# Mutations in an antibody Fv modelled against a MarR family regulator

The target is a DNA-binding MarR family transcriptional regulator from Nesterenkonia, possibly one domain of it: MASSEETAATRSEETAAPRAAGPAPETPGASSEREPRGRHDLTGSSPKARAWRSFFETSAIISDRMEKRLHSSTGLRLTDYNLMLLLAEAEGNQLRMGELAAGMVFSPSRLSYQVKSLQKRGLIDRFADTEDRRGMTAQLTEEGHRVFEQASRLHATHIKQLFHPAVDDAEAEALREICEQIKDTVAAADKS

Starting Fv, numbered sequentially along each chain: VH: QVQLVQSGAEVKKPGSSVKVSCKASGGWFDSYTFSWVRQAPGQGLEWMGGINPLLDIVNYAQKFQGRVTITADESTSTAYMELSSLRSEDTAVYYCARKKEYIGFFFFVRRIQKIIWGQGTTVTVSS VL: QSALTQPASVSASPGQSITISCTGTSSDVGNLRRVSWYQQHPGKAPKLLIFDVRVRTSGVSHRFSGSKSGNTASLTISGLQAEDEADYYCASKTASPPLVFGTGTKVTVL

Here is the predicted structure of the unmutated complex.
Amino acid sequence: MASSEETAATRSEETAAPRAAGPAPETPGASSEREPRGRHDLTGSSPKARAWRSFFETSAIISDRMEKRLHSSTGLRLTDYNLMLLLAEAEGNQLRMGELAAGMVFSPSRLSYQVKSLQKRGLIDRFADTEDRRGMTAQLTEEGHRVFEQASRLHATHIKQLFHPAVDDAEAEALREICEQIKDTVAAADKS
Amino acid sequence: QVQLVQSGAEVKKPGSSVKVSCKASGGWFDSYTFSWVRQAPGQGLEWMGGINPLLDIVNYAQKFQGRVTITADESTSTAYMELSSLRSEDTAVYYCARKKEYIGFFFFVRRIQKIIWGQGTTVTVSS
Amino acid sequence: QSALTQPASVSASPGQSITISCTGTSSDVGNLRRVSWYQQHPGKAPKLLIFDVRVRTSGVSHRFSGSKSGNTASLTISGLQAEDEADYYCASKTASPPLVFGTGTKVTVL
Repeated sequence: MASSEETAATRSEETAAPRAAGPAPETPGASSEREPRGRHDLTGSSPKARAWRSFFETSAIISDRMEKRLHSSTGLRLTDYNLMLLLAEAEGNQLRMGELAAGMVFSPSRLSYQVKSLQKRGLIDRFADTEDRRGMTAQLTEEGHRVFEQASRLHATHIKQLFHPAVDDAEAEALREICEQIKDTVAAADKS
Repeated sequence: QVQLVQSGAEVKKPGSSVKVSCKASGGWFDSYTFSWVRQAPGQGLEWMGGINPLLDIVNYAQKFQGRVTITADESTSTAYMELSSLRSEDTAVYYCARKKEYIGFFFFVRRIQKIIWGQGTTVTVSS
Repeated sequence: QSALTQPASVSASPGQSITISCTGTSSDVGNLRRVSWYQQHPGKAPKLLIFDVRVRTSGVSHRFSGSKSGNTASLTISGLQAEDEADYYCASKTASPPLVFGTGTKVTVL
């Protein structure tokens, strides 16, 4: 979770723009003598602040709903699904542990713990890497692949129920482009 | 080893239609995205369209809109591309390509991409 | 006409390095955020070498590298070898989801 101190300071300085008292036409007693609310409230006063809040709140709502349904149906958490997805997309449904850790952006110990958990459920096997004697390879079992496919179909159902009816094609494309622009910004910042 | 096997070469007259098939081994057909790409003699690659059966999505390149139909039969693990109103400039090798593409969650992962291509189907359009 | 432009040909001697450019022609197709590179030997189907600008697929030599600057993506082949003689295509997604291929570059090893 992002630090609230850093976020709060940035948000406060970002809202220096609005001092928009007085654009409205006159009505009796409707004078804007009151101080405009939210001039200092980043989330309430600008389109970018509102979009930021909506983006993350919506993502959290969707992720929570999806994880609850996924877990009740398959026993998988979202991170289990993502790990098994990497294996399912790989040739032979297997990856070296180092490749899998890089894909998940996990420390080796965090990955090992999660893989062991899935191994105990019979969903993943681990075995010695044929190319690197010190390395281990993780592979989906037949049952792991079956469970993952079930989870993947459930996820597709959520997209069709929650996302597809909420946006039209133009809106979906705009969202995709905006997300790509944000990813480019993050990538550029990481290089500097 | 997963393979894509395409139907055999065809010779067609202008104005007719051709339907090329692309059969996938491996049994998880609805978890794949299929694309159709063609290459006229001495020319570059041209994307025609694709299908994602899991999301019920079919997309066509604008150049082929109205003439191309891309379908999939999950029971036989076979994708199809039908091109109608054939012209001599439709003479080309037609490739299918498959990518394992599952729906990811919002969490960041660095996905691995593997694309498998069919052997190509030569379609000749001549009078 | 293709929205992604490549030089028609590039040649060099074994052991040298070459760079193939891929330039977008409009903002609709030319942001190149997710450029891929394909290799095609004569009579063969294309093979994906690189995706997401610089990520090599499994089994692709580290002699192949990808980069991007502005509206131009580049594929670099270092230590050129005879088997690298082939046609090379960039590809990118547009604002709508179709894939667009570049015009293609023939690499000749002298």

Structures and effects on binding are computed rather than measured, with each outcome reflecting how the modelled interface scores.

## Trial 1: heavy-chain p.Leu54Val, p.Leu55Lys and p.Phe107Ile

Combining p.Leu54Val and p.Leu55Lys in CDR-H2 with p.Phe107Ile in CDR-H3 leaves the score about level, and the starting design remains the parent. CDR-H2 releases target Arg153, Ala156 and Lys160, while Ile107 keeps target Leu78 but loses Thr79. New CDR-H3 contacts in the shifted pose may compensate.

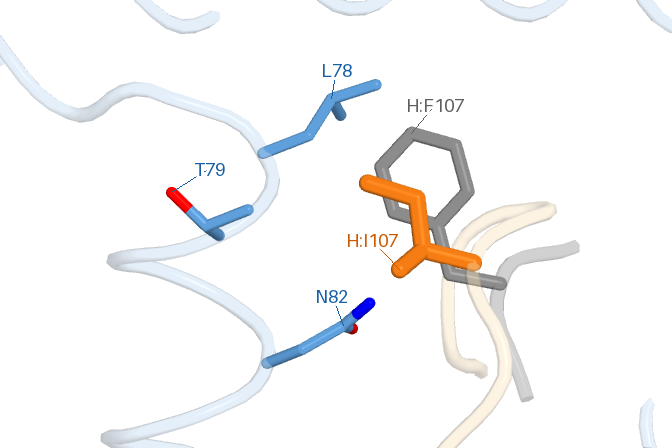
Heavy-chain p.Phe107Ile beside target Leu78, Thr79 and Asn82, with the old side chain gray, the new one orange and target residues blue. These views use one predicted model apiece and draw its polar contacts as dashes; some don't hold up in repeat predictions, and the text doesn't count them.

## Trial 2: heavy-chain p.Phe105Leu and p.Lys114Leu

The CDR-H3 pair p.Phe105Leu and p.Lys114Leu is inferior by the score and is dropped. In the parent, Phe105 lies against target Met66, Leu78, Tyr81 and His155, whereas Lys114 only grazes target Glu91. Disturbing the larger contact is the likelier cause, but the variant cannot be placed reliably.

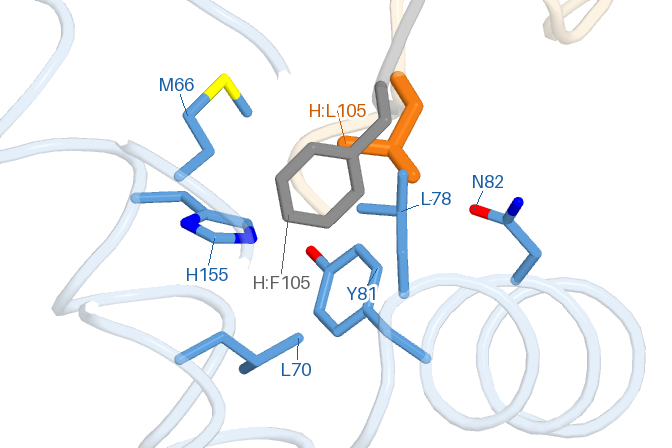
Heavy-chain p.Phe105Leu among target Met66, Leu78, Tyr81 and His155.

## Trial 3: heavy-chain p.Leu55Ile, p.Phe105Arg and p.Arg111Phe

With p.Leu55Ile in CDR-H2 and p.Phe105Arg and p.Arg111Phe in CDR-H3, the design scores as far inferior and is discarded. Its pose is uncertain. Leu55 is peripheral, but Arg105 brings charge to a largely hydrophobic patch, and Phe111 cannot replace the salt bridge to target Glu89. Either could be costly.

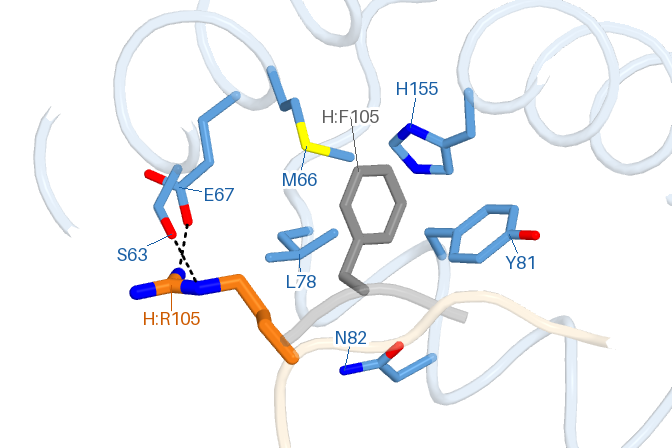
Heavy-chain p.Phe105Arg near target Met66, Leu78 and Tyr81.

## Trial 4: heavy-chain p.Asp56Gly and p.Phe105Ile, light-chain p.Arg34Asp

Heavy-chain p.Asp56Gly (CDR-H2) and p.Phe105Ile (CDR-H3), with light-chain p.Arg34Asp (CDR-L1), are inferior to the parent, which stays. No dependable pose emerges. The mutations remove the partners for salt bridges to target Lys160 and Glu180, and Asp34 may repel the latter. The loss therefore need not come from Ile105, which remains hydrophobic.

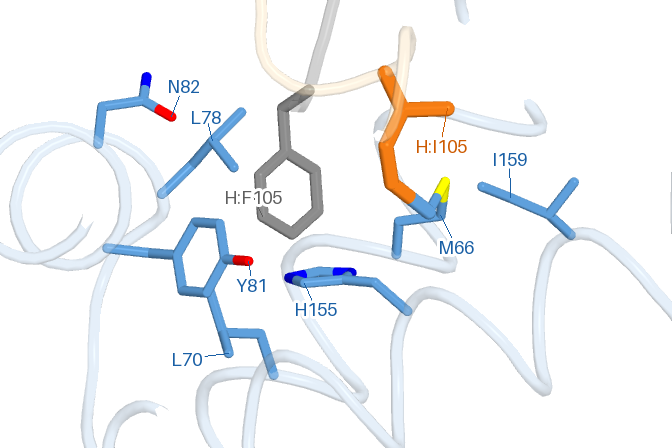
Heavy-chain p.Phe105Ile with target Met66, Leu78, Tyr81 and His155.

## Trial 5: heavy-chain p.Gly104Leu and p.Phe106Leu, light-chain p.Arg33Ser

An inferior score follows p.Gly104Leu and p.Phe106Leu in CDR-H3 with p.Arg33Ser in CDR-L1, so none is kept. In the parent, the Gly104 backbone hydrogen-bonds to target His155, Phe106 rests on target Ile62, and light-chain Arg33 pairs with target Asp184. Leu104 might crowd the loop, although the pose is too uncertain to tell.

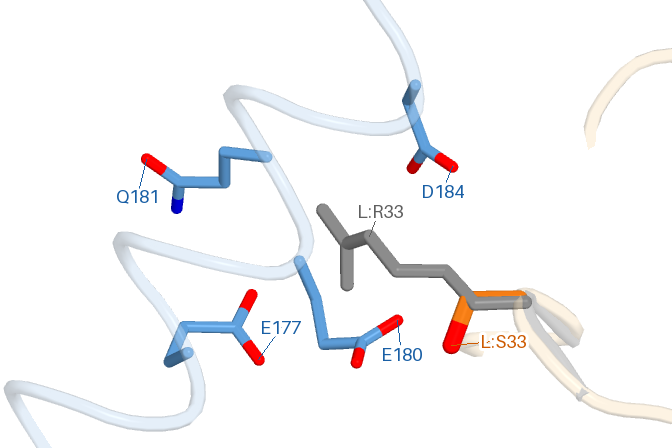
Light-chain p.Arg33Ser, laid onto the parent's pose, near target Glu180 and Asp184.

## Trial 6: light-chain p.Arg33Ser and p.Ser96Thr

Pairing p.Arg33Ser with p.Ser96Thr in CDR-L3 scores on a par with the parent, which is retained. Ser33 loses the salt bridge to target Asp184 and only brushes Glu180, while position 96 has no lasting contact before or after. The bridge appears dispensable, pointing to the heavy-chain mutations as the problem in trial 5.

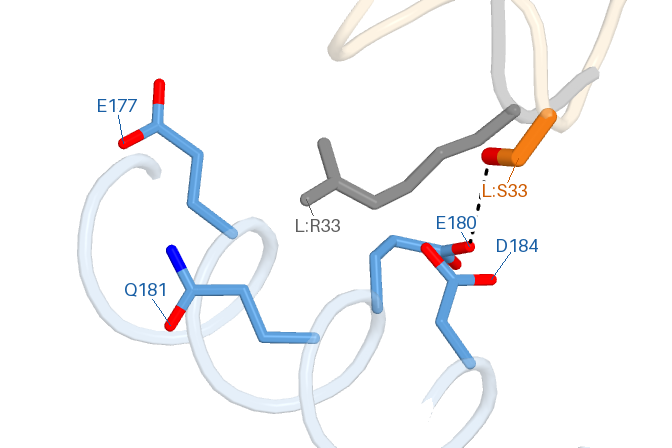
Light-chain p.Arg33Ser beside target Glu180 and Asp184.

## Trial 7: heavy-chain p.Asp30Phe

On its own, p.Asp30Phe in CDR-H1 is superior by the score and becomes the parent. Asp30 forms a salt bridge with target Arg153 but sits close to the like-charged Glu149. Phe30 lies against both, as well as Ser152. Relieving repulsion and covering this helix surface plausibly outweigh the lost bridge. As the pose shifts, heavy-chain Leu55 also settles onto target Ile159.

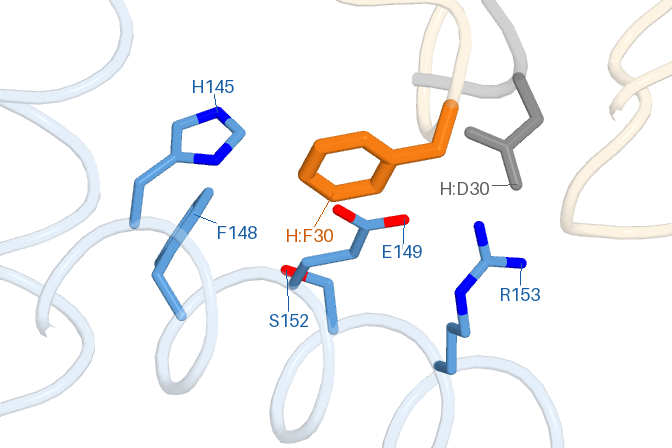
Heavy-chain p.Asp30Phe against target Glu149, Ser152 and Arg153.

## Trial 8: heavy-chain p.Phe30Tyr, p.Phe106Trp and p.Phe108Leu

The score hardly responds to p.Phe30Tyr in CDR-H1 with p.Phe106Trp and p.Phe108Leu in CDR-H3, and the parent stands. Tyr30 retains only target Glu149, Trp106 loosens contact with target Ser63 and Leu78, and Leu108 loses a backbone hydrogen bond to target Val105. These thinner contacts do not explain the steady score.

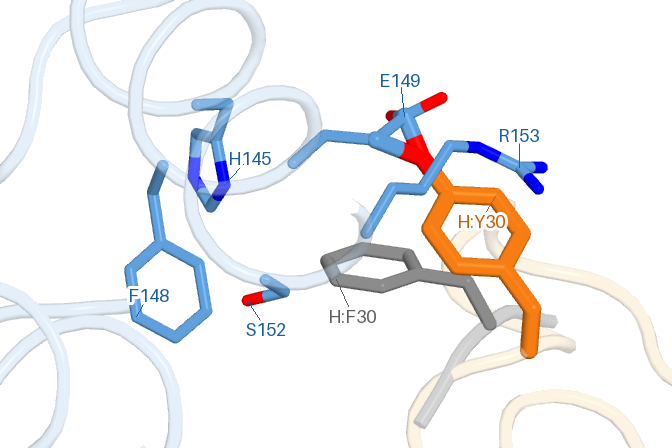
Heavy-chain p.Phe30Tyr near target Glu149, Ser152 and Arg153.

## Trial 9: heavy-chain p.Ile103Leu

In CDR-H3, p.Ile103Leu is equivalent by the score and is not adopted. Ile103 lightly touches target Tyr81, His155 and Ile159, whereas Leu103 packs against Ser152 and Ile159. Heavy-chain Lys100 gains a salt bridge to target Glu89 as Tyr102 loses its hydrogen bond there. Either aliphatic isomer seems to fit.

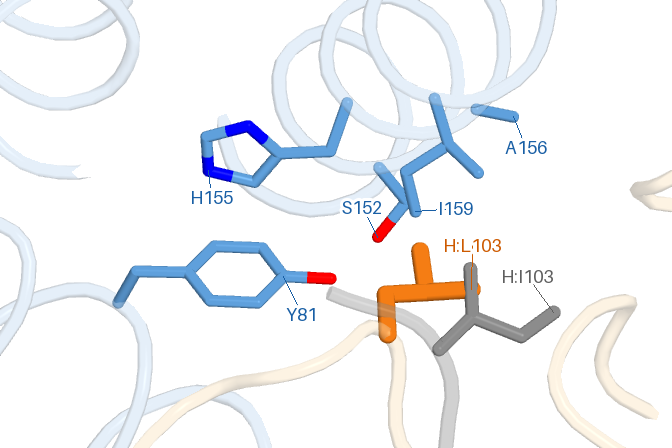
Heavy-chain p.Ile103Leu among target Tyr81, Ser152, His155 and Ile159.

## Trial 10: heavy-chain p.Leu55Ser, p.Tyr102Leu and p.Phe105Gln

Together, p.Leu55Ser in CDR-H2 and p.Tyr102Leu and p.Phe105Gln in CDR-H3 prove far inferior and are set aside. In the parent, Leu55 covers target Ala156, Ile159 and His164, Tyr102 meets Leu85 and Glu89, and Phe105 meets Met66, Leu78 and His155. Making two of these polar and removing the other's ring probably erodes hydrophobic packing, though the pose is unreliable.

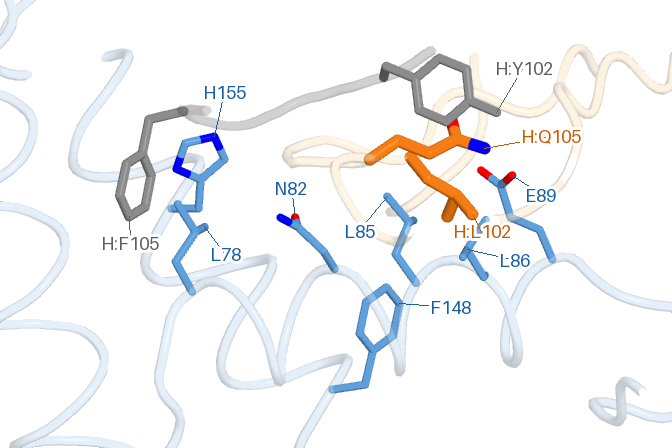
Heavy-chain p.Phe105Gln and p.Tyr102Leu, laid onto the parent's pose, near target Leu78, Leu85, Glu89 and His155.

## Trial 11: heavy-chain p.Arg110Lys

The CDR-H3 mutation p.Arg110Lys makes no appreciable difference to the score, so the parent continues. Arg110 hydrogen-bonds to the backbone of target Ala102 and Gly103, whereas Lys110 keeps the charge but only skims Gly103. These bonds may contribute little, or be offset by a new contact between heavy-chain Phe106 and target Ser59.

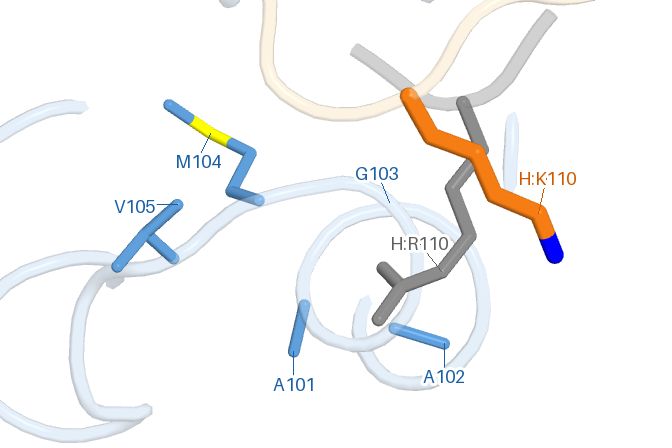
Heavy-chain p.Arg110Lys beside target Ala102 and Gly103.

## Trial 12: heavy-chain p.Thr33Val, p.Tyr102Phe and p.Gly104Pro

With p.Thr33Val in CDR-H1 and p.Tyr102Phe and p.Gly104Pro in CDR-H3, the design is far superior by the score, and all three are carried forward. Lacking the hydroxyl, Phe102 gives up a hydrogen bond to target Glu89 but adds Ala88 and Phe148 to its packing on Leu85 and Glu89. Gly104 grazes target His155 and Ile159, whereas Pro104 rests on Leu85 and may stiffen the loop.

Position 33 stays out of steady contact, but heavy-chain Trp28 gains target Leu140 and a hydrogen bond to Asn93, and the Gly27 backbone bonds to target His145. Better nonpolar fit is a plausible cause, although no mutation is isolated.

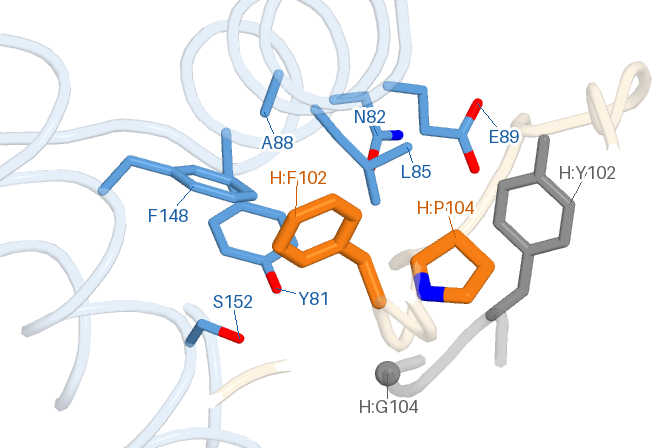
Heavy-chain p.Tyr102Phe and p.Gly104Pro with target Leu85, Ala88, Glu89 and Phe148.

## Trial 13: heavy-chain p.Trp28Phe

By the score, p.Trp28Phe in CDR-H1 is inferior, and Trp28 is kept. Phe28 still contacts target Ala88, Leu140, His145 and Phe148, but lacks the indole NH to bond with Asn93. Backbone hydrogen bonds from heavy-chain Gly27 to target His145 and from Leu54 to target Lys160 also disappear. The indole may help hold this parent's pose.

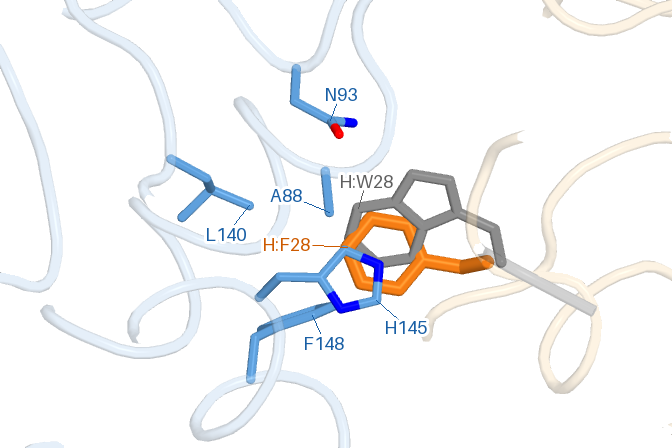
Heavy-chain p.Trp28Phe among target Ala88, Asn93, Leu140, His145 and Phe148.

## Trial 14: heavy-chain p.Asn52Tyr and p.Phe105Val

Introducing p.Asn52Tyr in CDR-H2 and p.Phe105Val in CDR-H3 yields a superior score and a new parent. Val105 keeps target Met66, Leu78, Tyr81 and His155, giving up Leu70 and a backbone bond to Asn82, which heavy-chain Phe108 now packs against. Position 52 has no steady contact in either form. Other hydrogen bonds vanish, including that from Trp28 to target Asn93, so the contacts do not readily explain the gain. Position 105 evidently needs no ring in this background.

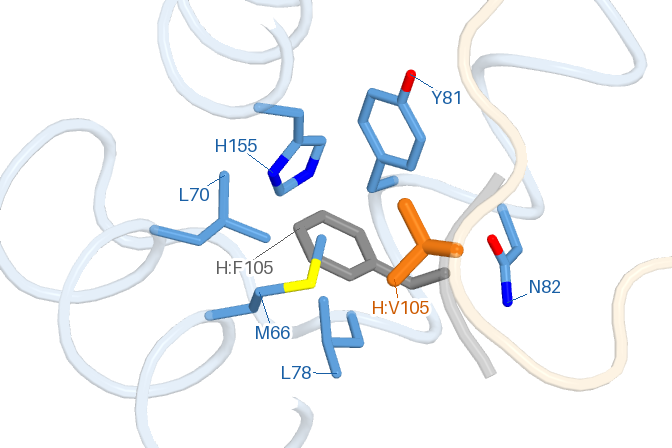
Heavy-chain p.Phe105Val against target Met66, Leu78, Tyr81 and His155.

## Trial 15: heavy-chain p.Ile112His

The score is essentially unchanged by p.Ile112His in CDR-H3, and the mutation is not kept. Ile112 brushes target Glu89 and Ala90, and His112 only Glu89. So marginal a contact probably leaves room for a more polar side chain.

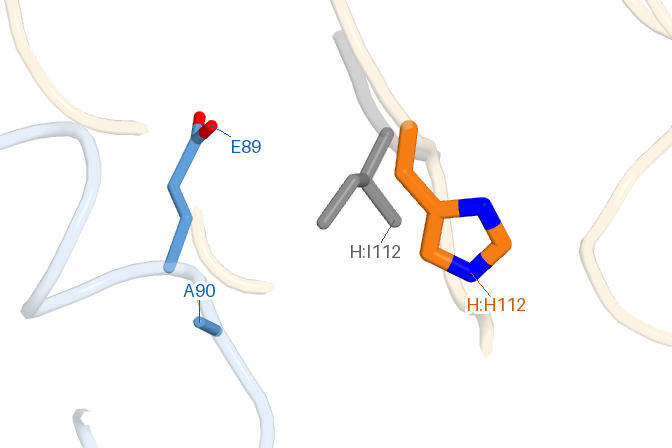
Heavy-chain p.Ile112His near target Glu89 and Ala90.

## Trial 16: heavy-chain p.Trp28Phe and p.Val109Gln, light-chain p.Leu99Thr

Heavy-chain p.Trp28Phe and p.Val109Gln (CDR-H3), with light-chain p.Leu99Thr (CDR-L3), score much like the parent, which remains. Phe28 loses target Leu140 but holds Ala88, Asn93, His145 and Phe148. Gln109 merely grazes target Ser3, and position 99 stays out of contact. The smaller ring may cost less than in trial 13 because this parent already lacks the Asn93 hydrogen bond, though the accompanying mutations could compensate.

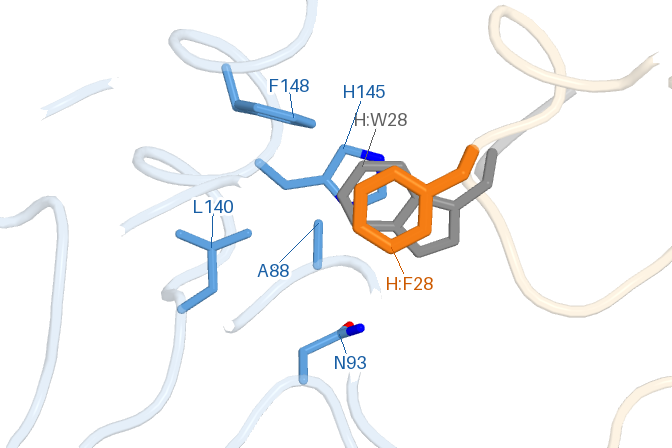
Heavy-chain p.Trp28Phe beside target Ala88, Asn93, Leu140, His145 and Phe148.

## Trial 17: light-chain p.Ala95Arg

In CDR-L3, p.Ala95Arg is neither superior nor inferior and is not adopted. Both side chains lie against target Glu173. Arg95 forms no salt bridge with it, which may be why the complementary charge adds nothing.

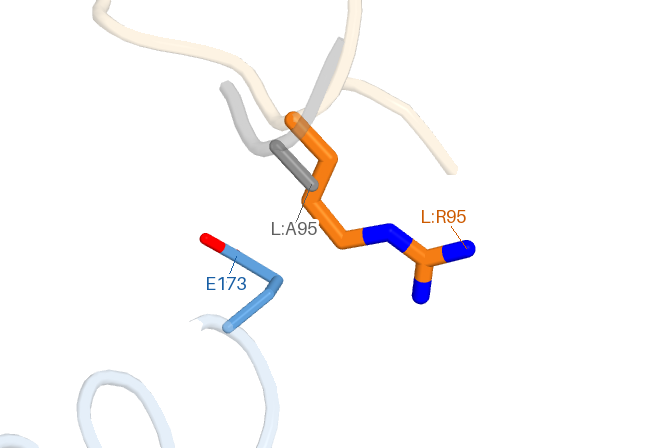
Light-chain p.Ala95Arg next to target Glu173.

## The resulting design

The best design comes from trial 14 and carries heavy-chain p.Asp30Phe, p.Thr33Val, p.Asn52Tyr, p.Tyr102Phe, p.Gly104Pro and p.Phe105Val. It is far superior to the start by the score, and its interface is predicted with confidence.

Final sequence: VH: QVQLVQSGAEVKKPGSSVKVSCKASGGWFFSYVFSWVRQAPGQGLEWMGGIYPLLDIVNYAQKFQGRVTITADESTSTAYMELSSLRSEDTAVYYCARKKEFIPVFFFVRRIQKIIWGQGTTVTVSS VL: QSALTQPASVSASPGQSITISCTGTSSDVGNLRRVSWYQQHPGKAPKLLIFDVRVRTSGVSHRFSGSKSGNTASLTISGLQAEDEADYYCASKTASPPLVFGTGTKVTVL

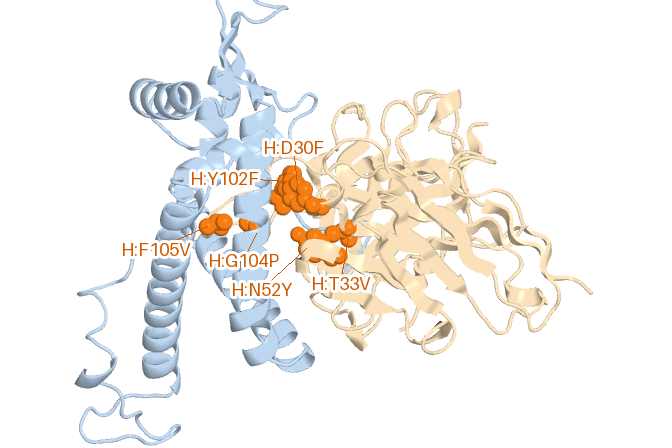
The whole final complex, with the target pale blue, the binder pale orange and side chains that differ from the start as orange spheres.

## What the predictions favor

The predictions favor nonpolar heavy-chain side chains against the target's helices. In CDR-H1, Trp28 covers target Ala88, Leu140, His145 and Phe148, and an uncharged ring at position 30 suits target Glu149 and Ser152 better than aspartate.

In CDR-H3, the favored arrangement places Phe102 on target Leu85, Ala88 and Phe148, isoleucine or leucine at 103 by target Ile159, proline at 104, and Val105 against target Met66, Leu78, Tyr81 and His155. The residues at 102, 104 and 105 are supported only in combinations. CDR-H2 adds leucines around target Ala156 and a salt bridge from Asp56 to target Lys160, though these contacts appear replaceable in the starting design.

Charged or polar residues at heavy-chain 105 are best avoided, since both far inferior variants carry one, albeit with other mutations. An acid at position 30 is also disfavored, as is shrinking Trp28 where it bonds to target Asn93. The mutations tried at heavy-chain 110 and 112 and light-chain 95 offer no predicted gain in binding.